# Designing a minibinder against PTS sugar transporter subunit IIA

The target is PTS sugar transporter subunit IIA from Staphylococcaceae.

Target sequence: MKHIPSNVQVVQVSPLFSEEDAHKFQTILNQKQNPILNNDALLPIDFLSVPIETDIHSTVDIFQHAERLLNQQHAISSGYIESALEREKFSSTYIGNGIAIPHGDPTKVFKSHVLMFRLQQEIAWKQHKVHLVFFLSIADKDKQVMKKIIHSIAALTEQDVKHLLKLEDEPFKQYIIDRFKE

Starting binder sequence: MRRPTDEEIEELAREYAEDWGEDVEFVRSILRSIDAAGADSPGFSLIDLFIYFDLVMRRIQRARQ

All structures and binding effects described here come from computation rather than measurement.

## 1. Position 50

If the binder's phenylalanine 50 is changed to glutamate, the variant is predicted to fall far behind the starting design. Phe50, in helix 3, lies against target Lys143, Met146, Lys147 and Ile150. Glu50 keeps only Met146, and the binder shifts. Despite the nearby lysines, this site probably favors a nonpolar group, which can cover their hydrocarbon stems.

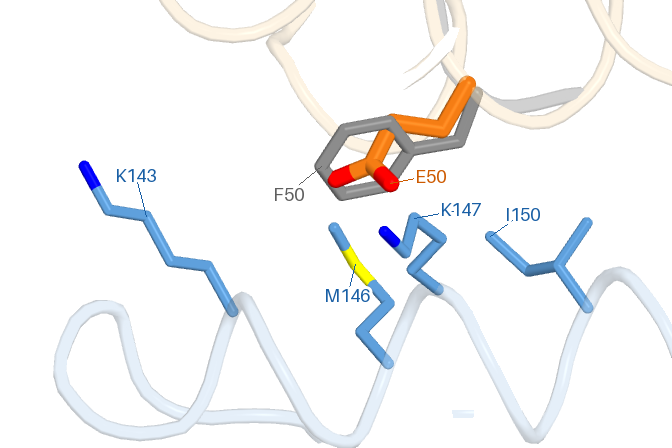
Phenylalanine 50 to glutamate beside target Lys143, Met146, Lys147 and Ile150, with the old side chain gray, the new one orange and target residues blue. Only one of the repeated predictions is pictured each time, with dashes for its possible hydrogen bonds; a bond that most other predictions lack is treated as absent in the text.

## 2. Position 55

It seems that leucine 55 to threonine is unfavorable to predicted binding. Leu55 reaches from helix 3 to target Ile95, whereas Thr55 finds no stable partner and the binder moves. The shorter, more polar side chain likely cannot maintain this hydrophobic contact.

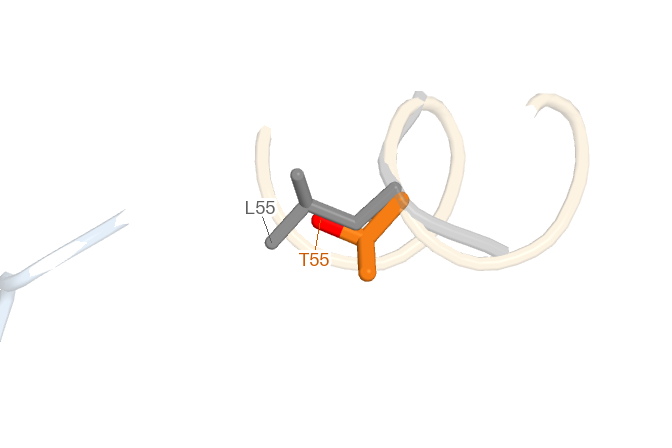
Leucine 55 to threonine, with the old binder superimposed on the new pose and no target residue near enough to draw.

## 3. Positions 20 and 47

With tryptophan 20 to histidine and isoleucine 47 to asparagine, binding is expected to decrease sharply. Originally, Trp20 in helix 1 touches target His151, and Ile47 in helix 3 meets target His103, Pro106 and Met146. The variant cannot be placed reliably, so its contacts are unknown. Both substitutions remove nonpolar surface, and either could be responsible.

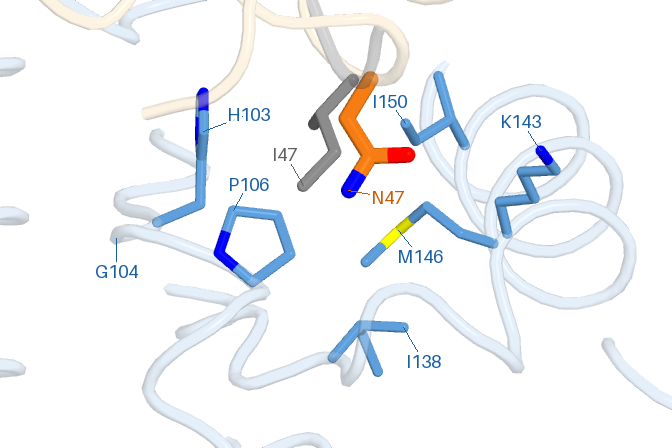
Isoleucine 47 to asparagine, superimposed on the earlier design's pose near target His103, Pro106 and Met146.

## 4. Position 41

If serine 41 to tryptophan is tested, it should come out level with the starting design. Ser41, in a loop, touches target Phe90, and Trp41 also reaches target Ser91. The added bulk fits but appears to contribute little.

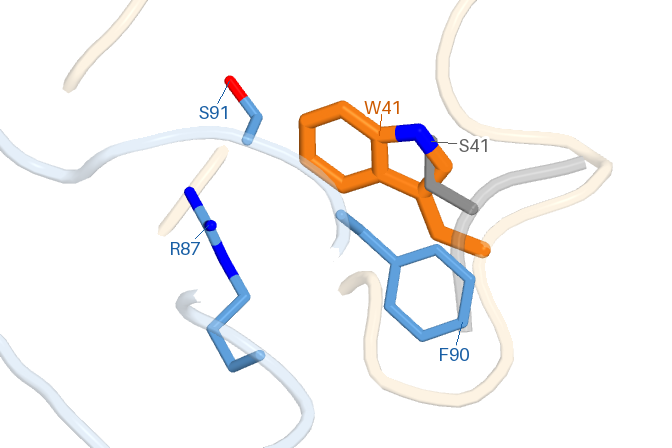
Serine 41 to tryptophan beside target Arg87, Phe90 and Ser91.

## 5. Position 51

Isoleucine 51 to methionine appears inconsequential for predicted binding. Ile51, in helix 3, contacts target Ile101 and Ile150. Met51 keeps Ile101 but trades Ile150 for Thr93 and Ile95, while the shifted binder brings its Asp54 against target His151 and Ala154. These gains and losses may balance, and Ile51 stays.

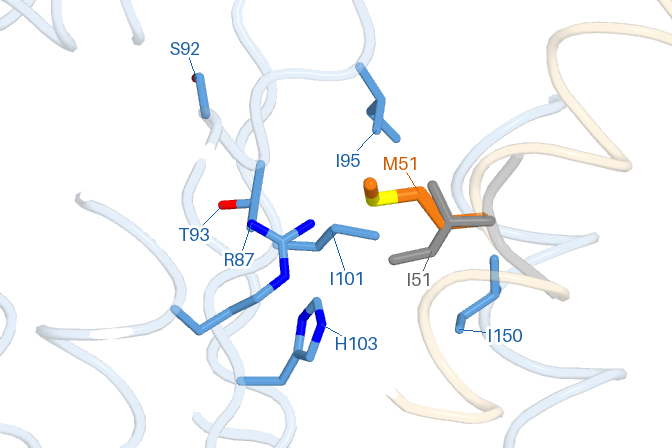
Isoleucine 51 to methionine among target Thr93, Ile95, Ile101 and Ile150.

## 6. Position 50

With phenylalanine 50 to methionine, binding is expected to increase. Met50 retains target Met146, Lys147 and Ile150, though not Lys143 in this model. The binder resettles, and its Asp48 now rests against target His103. Unlike glutamate, methionine keeps the site nonpolar, and its flexibility may allow a better fit than the rigid ring. This variant becomes the best design so far.

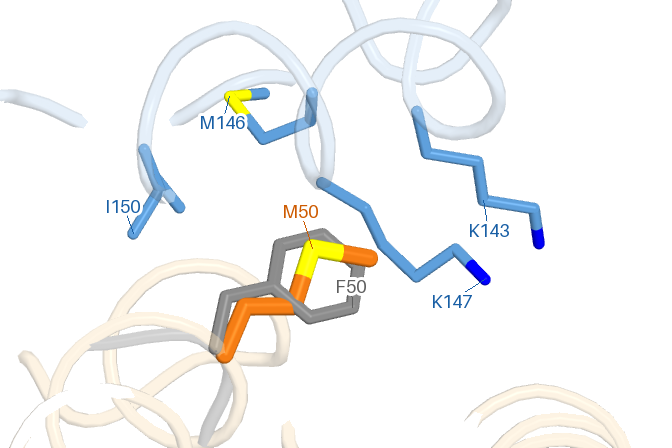
Phenylalanine 50 to methionine beside target Lys143, Met146, Lys147 and Ile150.

## 7. Positions 15 and 42

If glutamate 15 to isoleucine and proline 42 to valine are tested together, the variant should trail the best design so far. In helix 1, Ile15 still touches target Lys147 but cannot form the salt bridge that Glu15 makes. In the loop, Pro42 sits against target Phe90, whereas Val42 only grazes Phe90 and Arg87. Either loss could matter, and the binder also shifts.

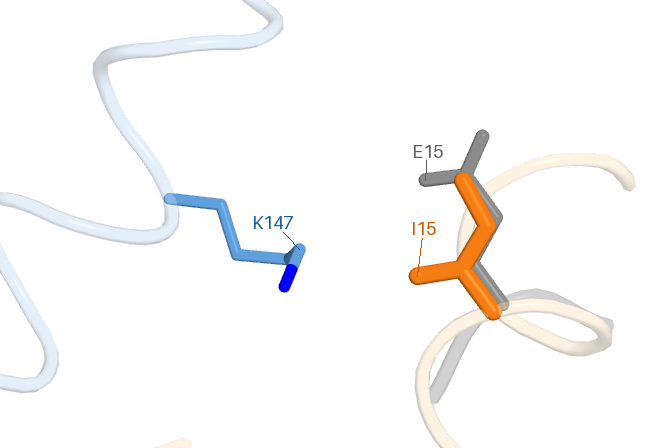
Glutamate 15 to isoleucine beside target Lys147.

## 8. Positions 16 and 42

Combining tyrosine 16 to tryptophan with proline 42 to isoleucine seems strongly unfavorable to predicted binding. Trp16, in helix 1, meets target Lys147 just as Tyr16 does. Ile42, however, loses target Phe90 and gains no lasting partner. A β-branched residue may suit this loop poorly, although the larger ring at position 16 could also be costly.

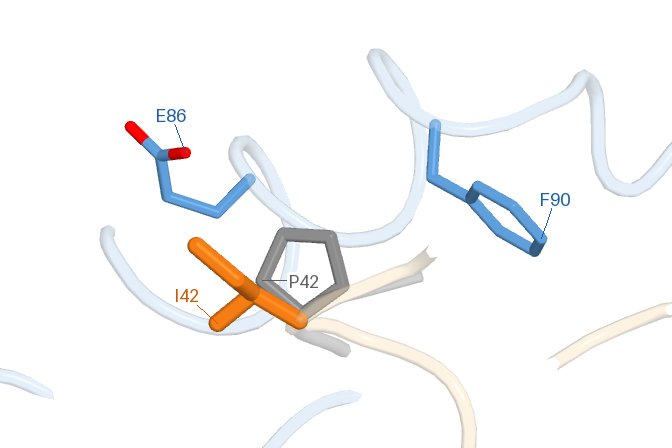
Proline 42 to isoleucine near target Glu86 and Phe90.

## 9. Positions 12 and 54

With leucine 12 to tryptophan and aspartate 54 to valine, binding is expected to decrease. Trp12, in helix 1, adds target Lys143 to the Lys147 contact of Leu12. Val54, in helix 3, touches target Ile150 but gives up the hydrogen bond from Asp54 to target His151.

Elsewhere, binder Arg2 loses its salt bridge to target Asp140, Met50 leaves target Lys147, and Arg58 no longer bonds to the target's His151 backbone. The new nonpolar contacts apparently fail to compensate, though neither substitution can be singled out.

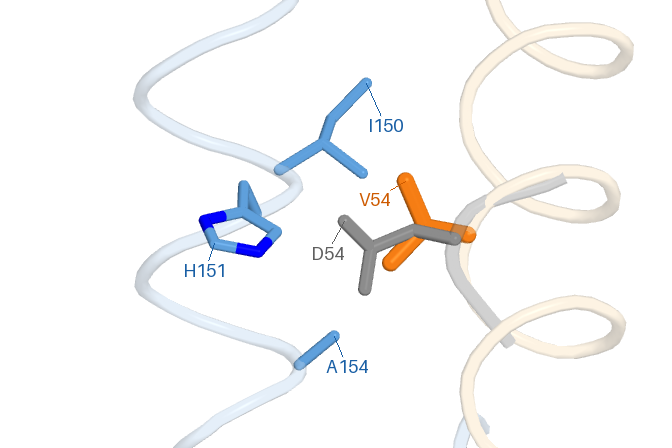
Aspartate 54 to valine beside target Ile150, His151 and Ala154.

## 10. Positions 41 and 54

If serine 41 to glutamine and aspartate 54 to glutamate are tested together, the variant should come out ahead of the best design so far. Gln41 exchanges contact with target Phe90 for a hydrogen bond to target Ser91. Glu54 still lies against target His151 and hydrogen-bonds to it, perhaps more comfortably with its extra methylene. The predicted gain comes even though binder Trp20 leaves target His151 and binder Asp48 no longer presses against target His103. The credit cannot be divided, and both substitutions are carried forward.

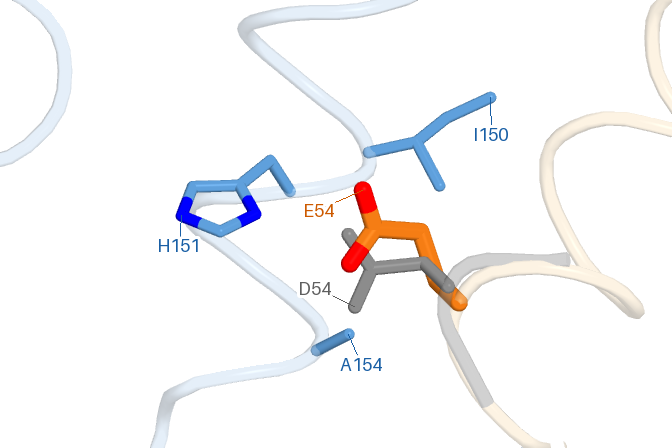
Aspartate 54 to glutamate beside target Ile150, His151 and Ala154.

## 11. Positions 41 and 43

Glutamine 41 to leucine with glycine 43 to glutamine appears inconsequential for predicted binding. Leu41 loses the hydrogen bond to target Ser91 and only brushes Phe90. Gly43 scarcely reaches target Arg87, but Gln43 lies against both Arg87 and Glu86 as the binder shifts. The effects may cancel, or both may be small. Neither substitution is kept.

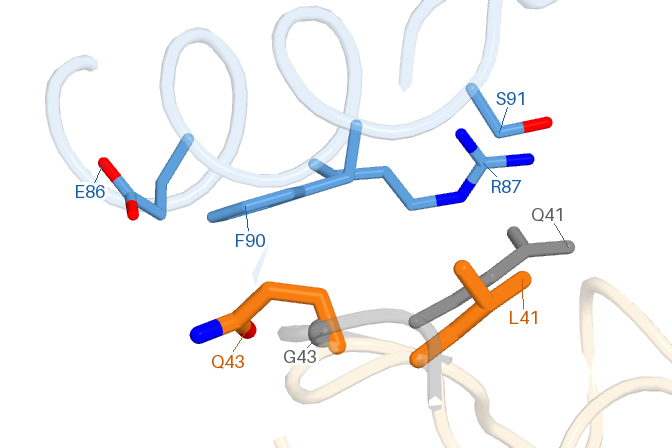
Glutamine 41 to leucine and glycine 43 to glutamine near target Glu86, Arg87, Phe90 and Ser91.

## 12. Position 54

With glutamate 54 to proline, binding is expected to drop steeply. Pro54 cannot hydrogen-bond to target His151 and makes only glancing contact with it and Ala154. Binder Trp20 regains His151, but Leu46 loses target Lys143, and Arg58 loses both its bond to the target's His151 backbone and its packing with Ala154. Proline lacks a backbone NH and probably distorts the middle of helix 3, which would explain the losses on either side.

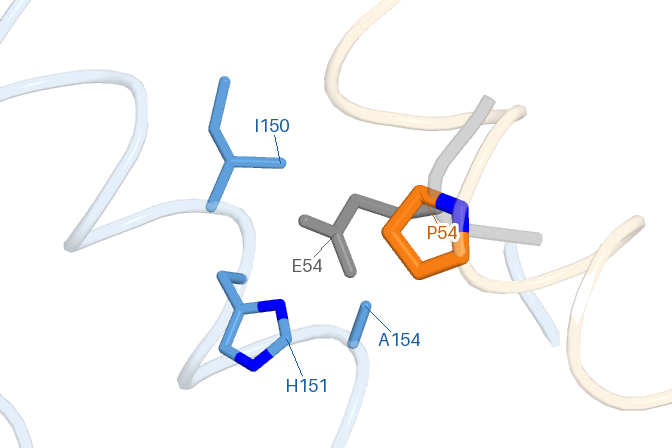
Glutamate 54 to proline beside target Ile150, His151 and Ala154.

## 13. Position 30

If isoleucine 30 to leucine is tested, it should roughly match the best design so far. Neither side chain makes a persistent target contact from helix 2. The binder shifts and its Glu15 comes to rest on target Lys147, without evident benefit, so Ile30 stays.

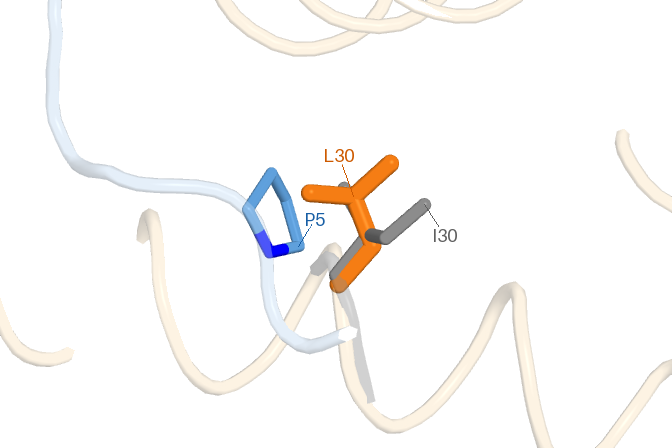
Isoleucine 30 to leucine near target Pro5, with the old binder superimposed on the new pose.

## 14. Positions 47 and 56

It seems that isoleucine 47 to proline, together with valine 56 to alanine, is favorable to predicted binding. Pro47 keeps target His103 and Met146 but releases Pro106, and the binder repositions. Neither Val56 nor Ala56 steadily engages the target.

The contacts do not explain the gain. Position 47 lies near the start of helix 3, where proline is more easily accommodated than at position 54, and alanine favors helices more than valine does. Either might help, and both enter the best design so far.

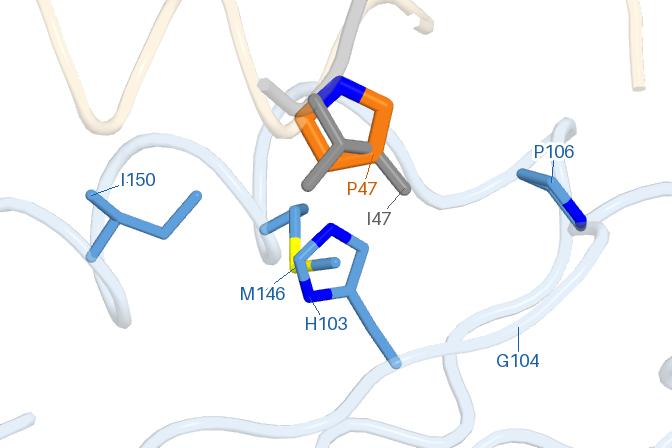
Isoleucine 47 to proline beside target His103, Pro106 and Met146.

## 15. Positions 50 and 51

With methionine 50 to isoleucine and isoleucine 51 to phenylalanine, binding is expected to decrease. Met50 by now reaches target Lys143 as well as Met146, Lys147 and Ile150, and Ile50 loses Lys143. Phe51 keeps target Ile101 but leaves Ile150 for Thr93, Tyr94 and Ile95.

As the binder moves, its Trp20 meets target His151 and its Tyr52 bonds to target Ser91. Meanwhile, binder Met1, Glu15 and Arg58 lose target Gly104, Gln144 and Ala155, respectively. Both new side chains are hydrophobic, so shape is the likelier problem.

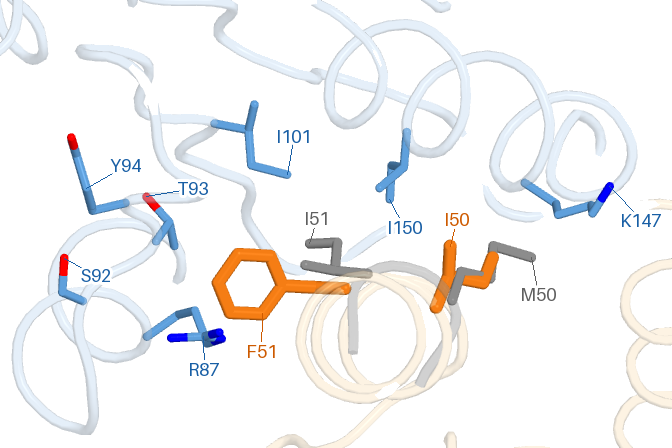
Methionine 50 to isoleucine and isoleucine 51 to phenylalanine near target Thr93, Tyr94, Ile101, Lys147 and Ile150.

## 16. Position 29

If serine 29 to glycine is tested, it should come out level with the best design so far. This helix 2 position has no regular target partner before or after. Glycine can loosen a helix, and the binder does shift, but no clear cost emerges. Ser29 stays.

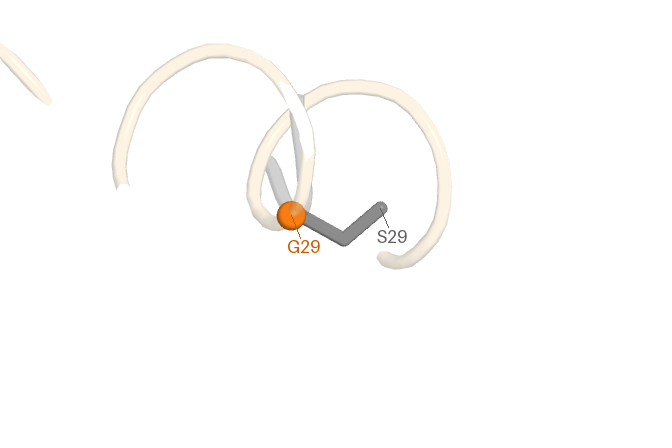
Serine 29 to glycine, with no target residue near enough to draw.

## 17. Positions 29 and 32

Pairing serine 29 to glycine with arginine 32 to lysine seems inconsequential for predicted binding. The binder shifts, but neither helix 2 position holds a target contact in either design. Lysine also preserves the positive charge, so a small effect is plausible. The pair is not kept.

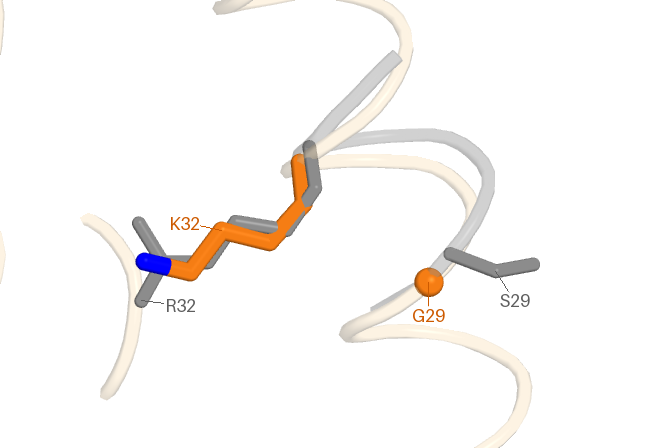
Serine 29 to glycine and arginine 32 to lysine, with no target residue within drawing range.

## 18. Positions 42 and 47

With proline 42 to methionine and proline 47 to histidine, binding is expected to stay about level. Met42 retains target Phe90 and adds Glu86 and Arg87. His47 retains target Met146 but exchanges His103 for Pro106 and Ile138. In the shifted complex, binder Met1 touches target Arg87, Phe44 touches target Phe90, and Tyr52 bonds to target Ser91. The extra contacts may merely offset the lost rigidity of the prolines, which both stay.

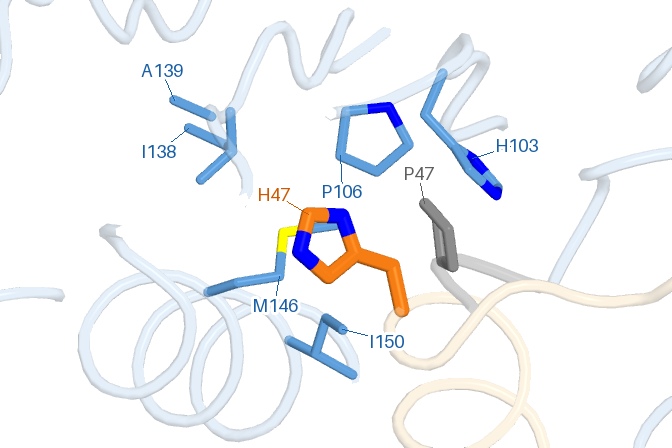
Proline 47 to histidine near target His103, Pro106, Ile138 and Met146.

## The final design

The best design overall is variant 14, which carries Gln41, Pro47, Met50, Glu54 and Ala56. It is predicted to bind far better than the starting design, and its interface is modelled with confidence.

Final binder sequence: MRRPTDEEIEELAREYAEDWGEDVEFVRSILRSIDAAGADQPGFSLPDLMIYFELAMRRIQRARQ

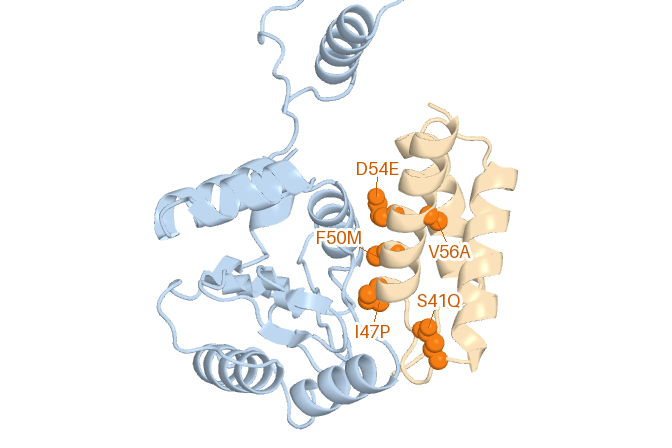
The final complex, with the target pale blue, the binder pale orange and side chains that differ from the start shown as orange spheres.

## What this target wants from a binder

The predictions favor an interface carried by helix 3, with a nonpolar center. Position 50 does best with flexible methionine against target Lys143, Met146, Lys147 and Ile150. Isoleucine or methionine at 51 covers target Ile101, and leucine at 55 reaches target Ile95. Position 47 accepts proline against target His103 and Met146, although other side chains also fit.

Polar contacts surround this center. Binder Asp48 pairs with target Arg87 and hydrogen-bonds to His103, an acidic residue at 54 bonds to target His151, and Arg58 bonds to the target backbone at His151 and Ala154. Farther out, binder Arg2 and Asp19 form salt bridges with target Asp140 and Lys147, and Pro42 rests on target Phe90. Position 41 and the sites varied in helix 2 appear permissive.

The predictions argue against glutamate at 50, a short polar residue at 55 and proline at 54. On the weaker evidence of paired substitutions, they also discourage β-branched residues at 42, valine at 54, isoleucine at 50 with phenylalanine at 51, and histidine at 20 with asparagine at 47.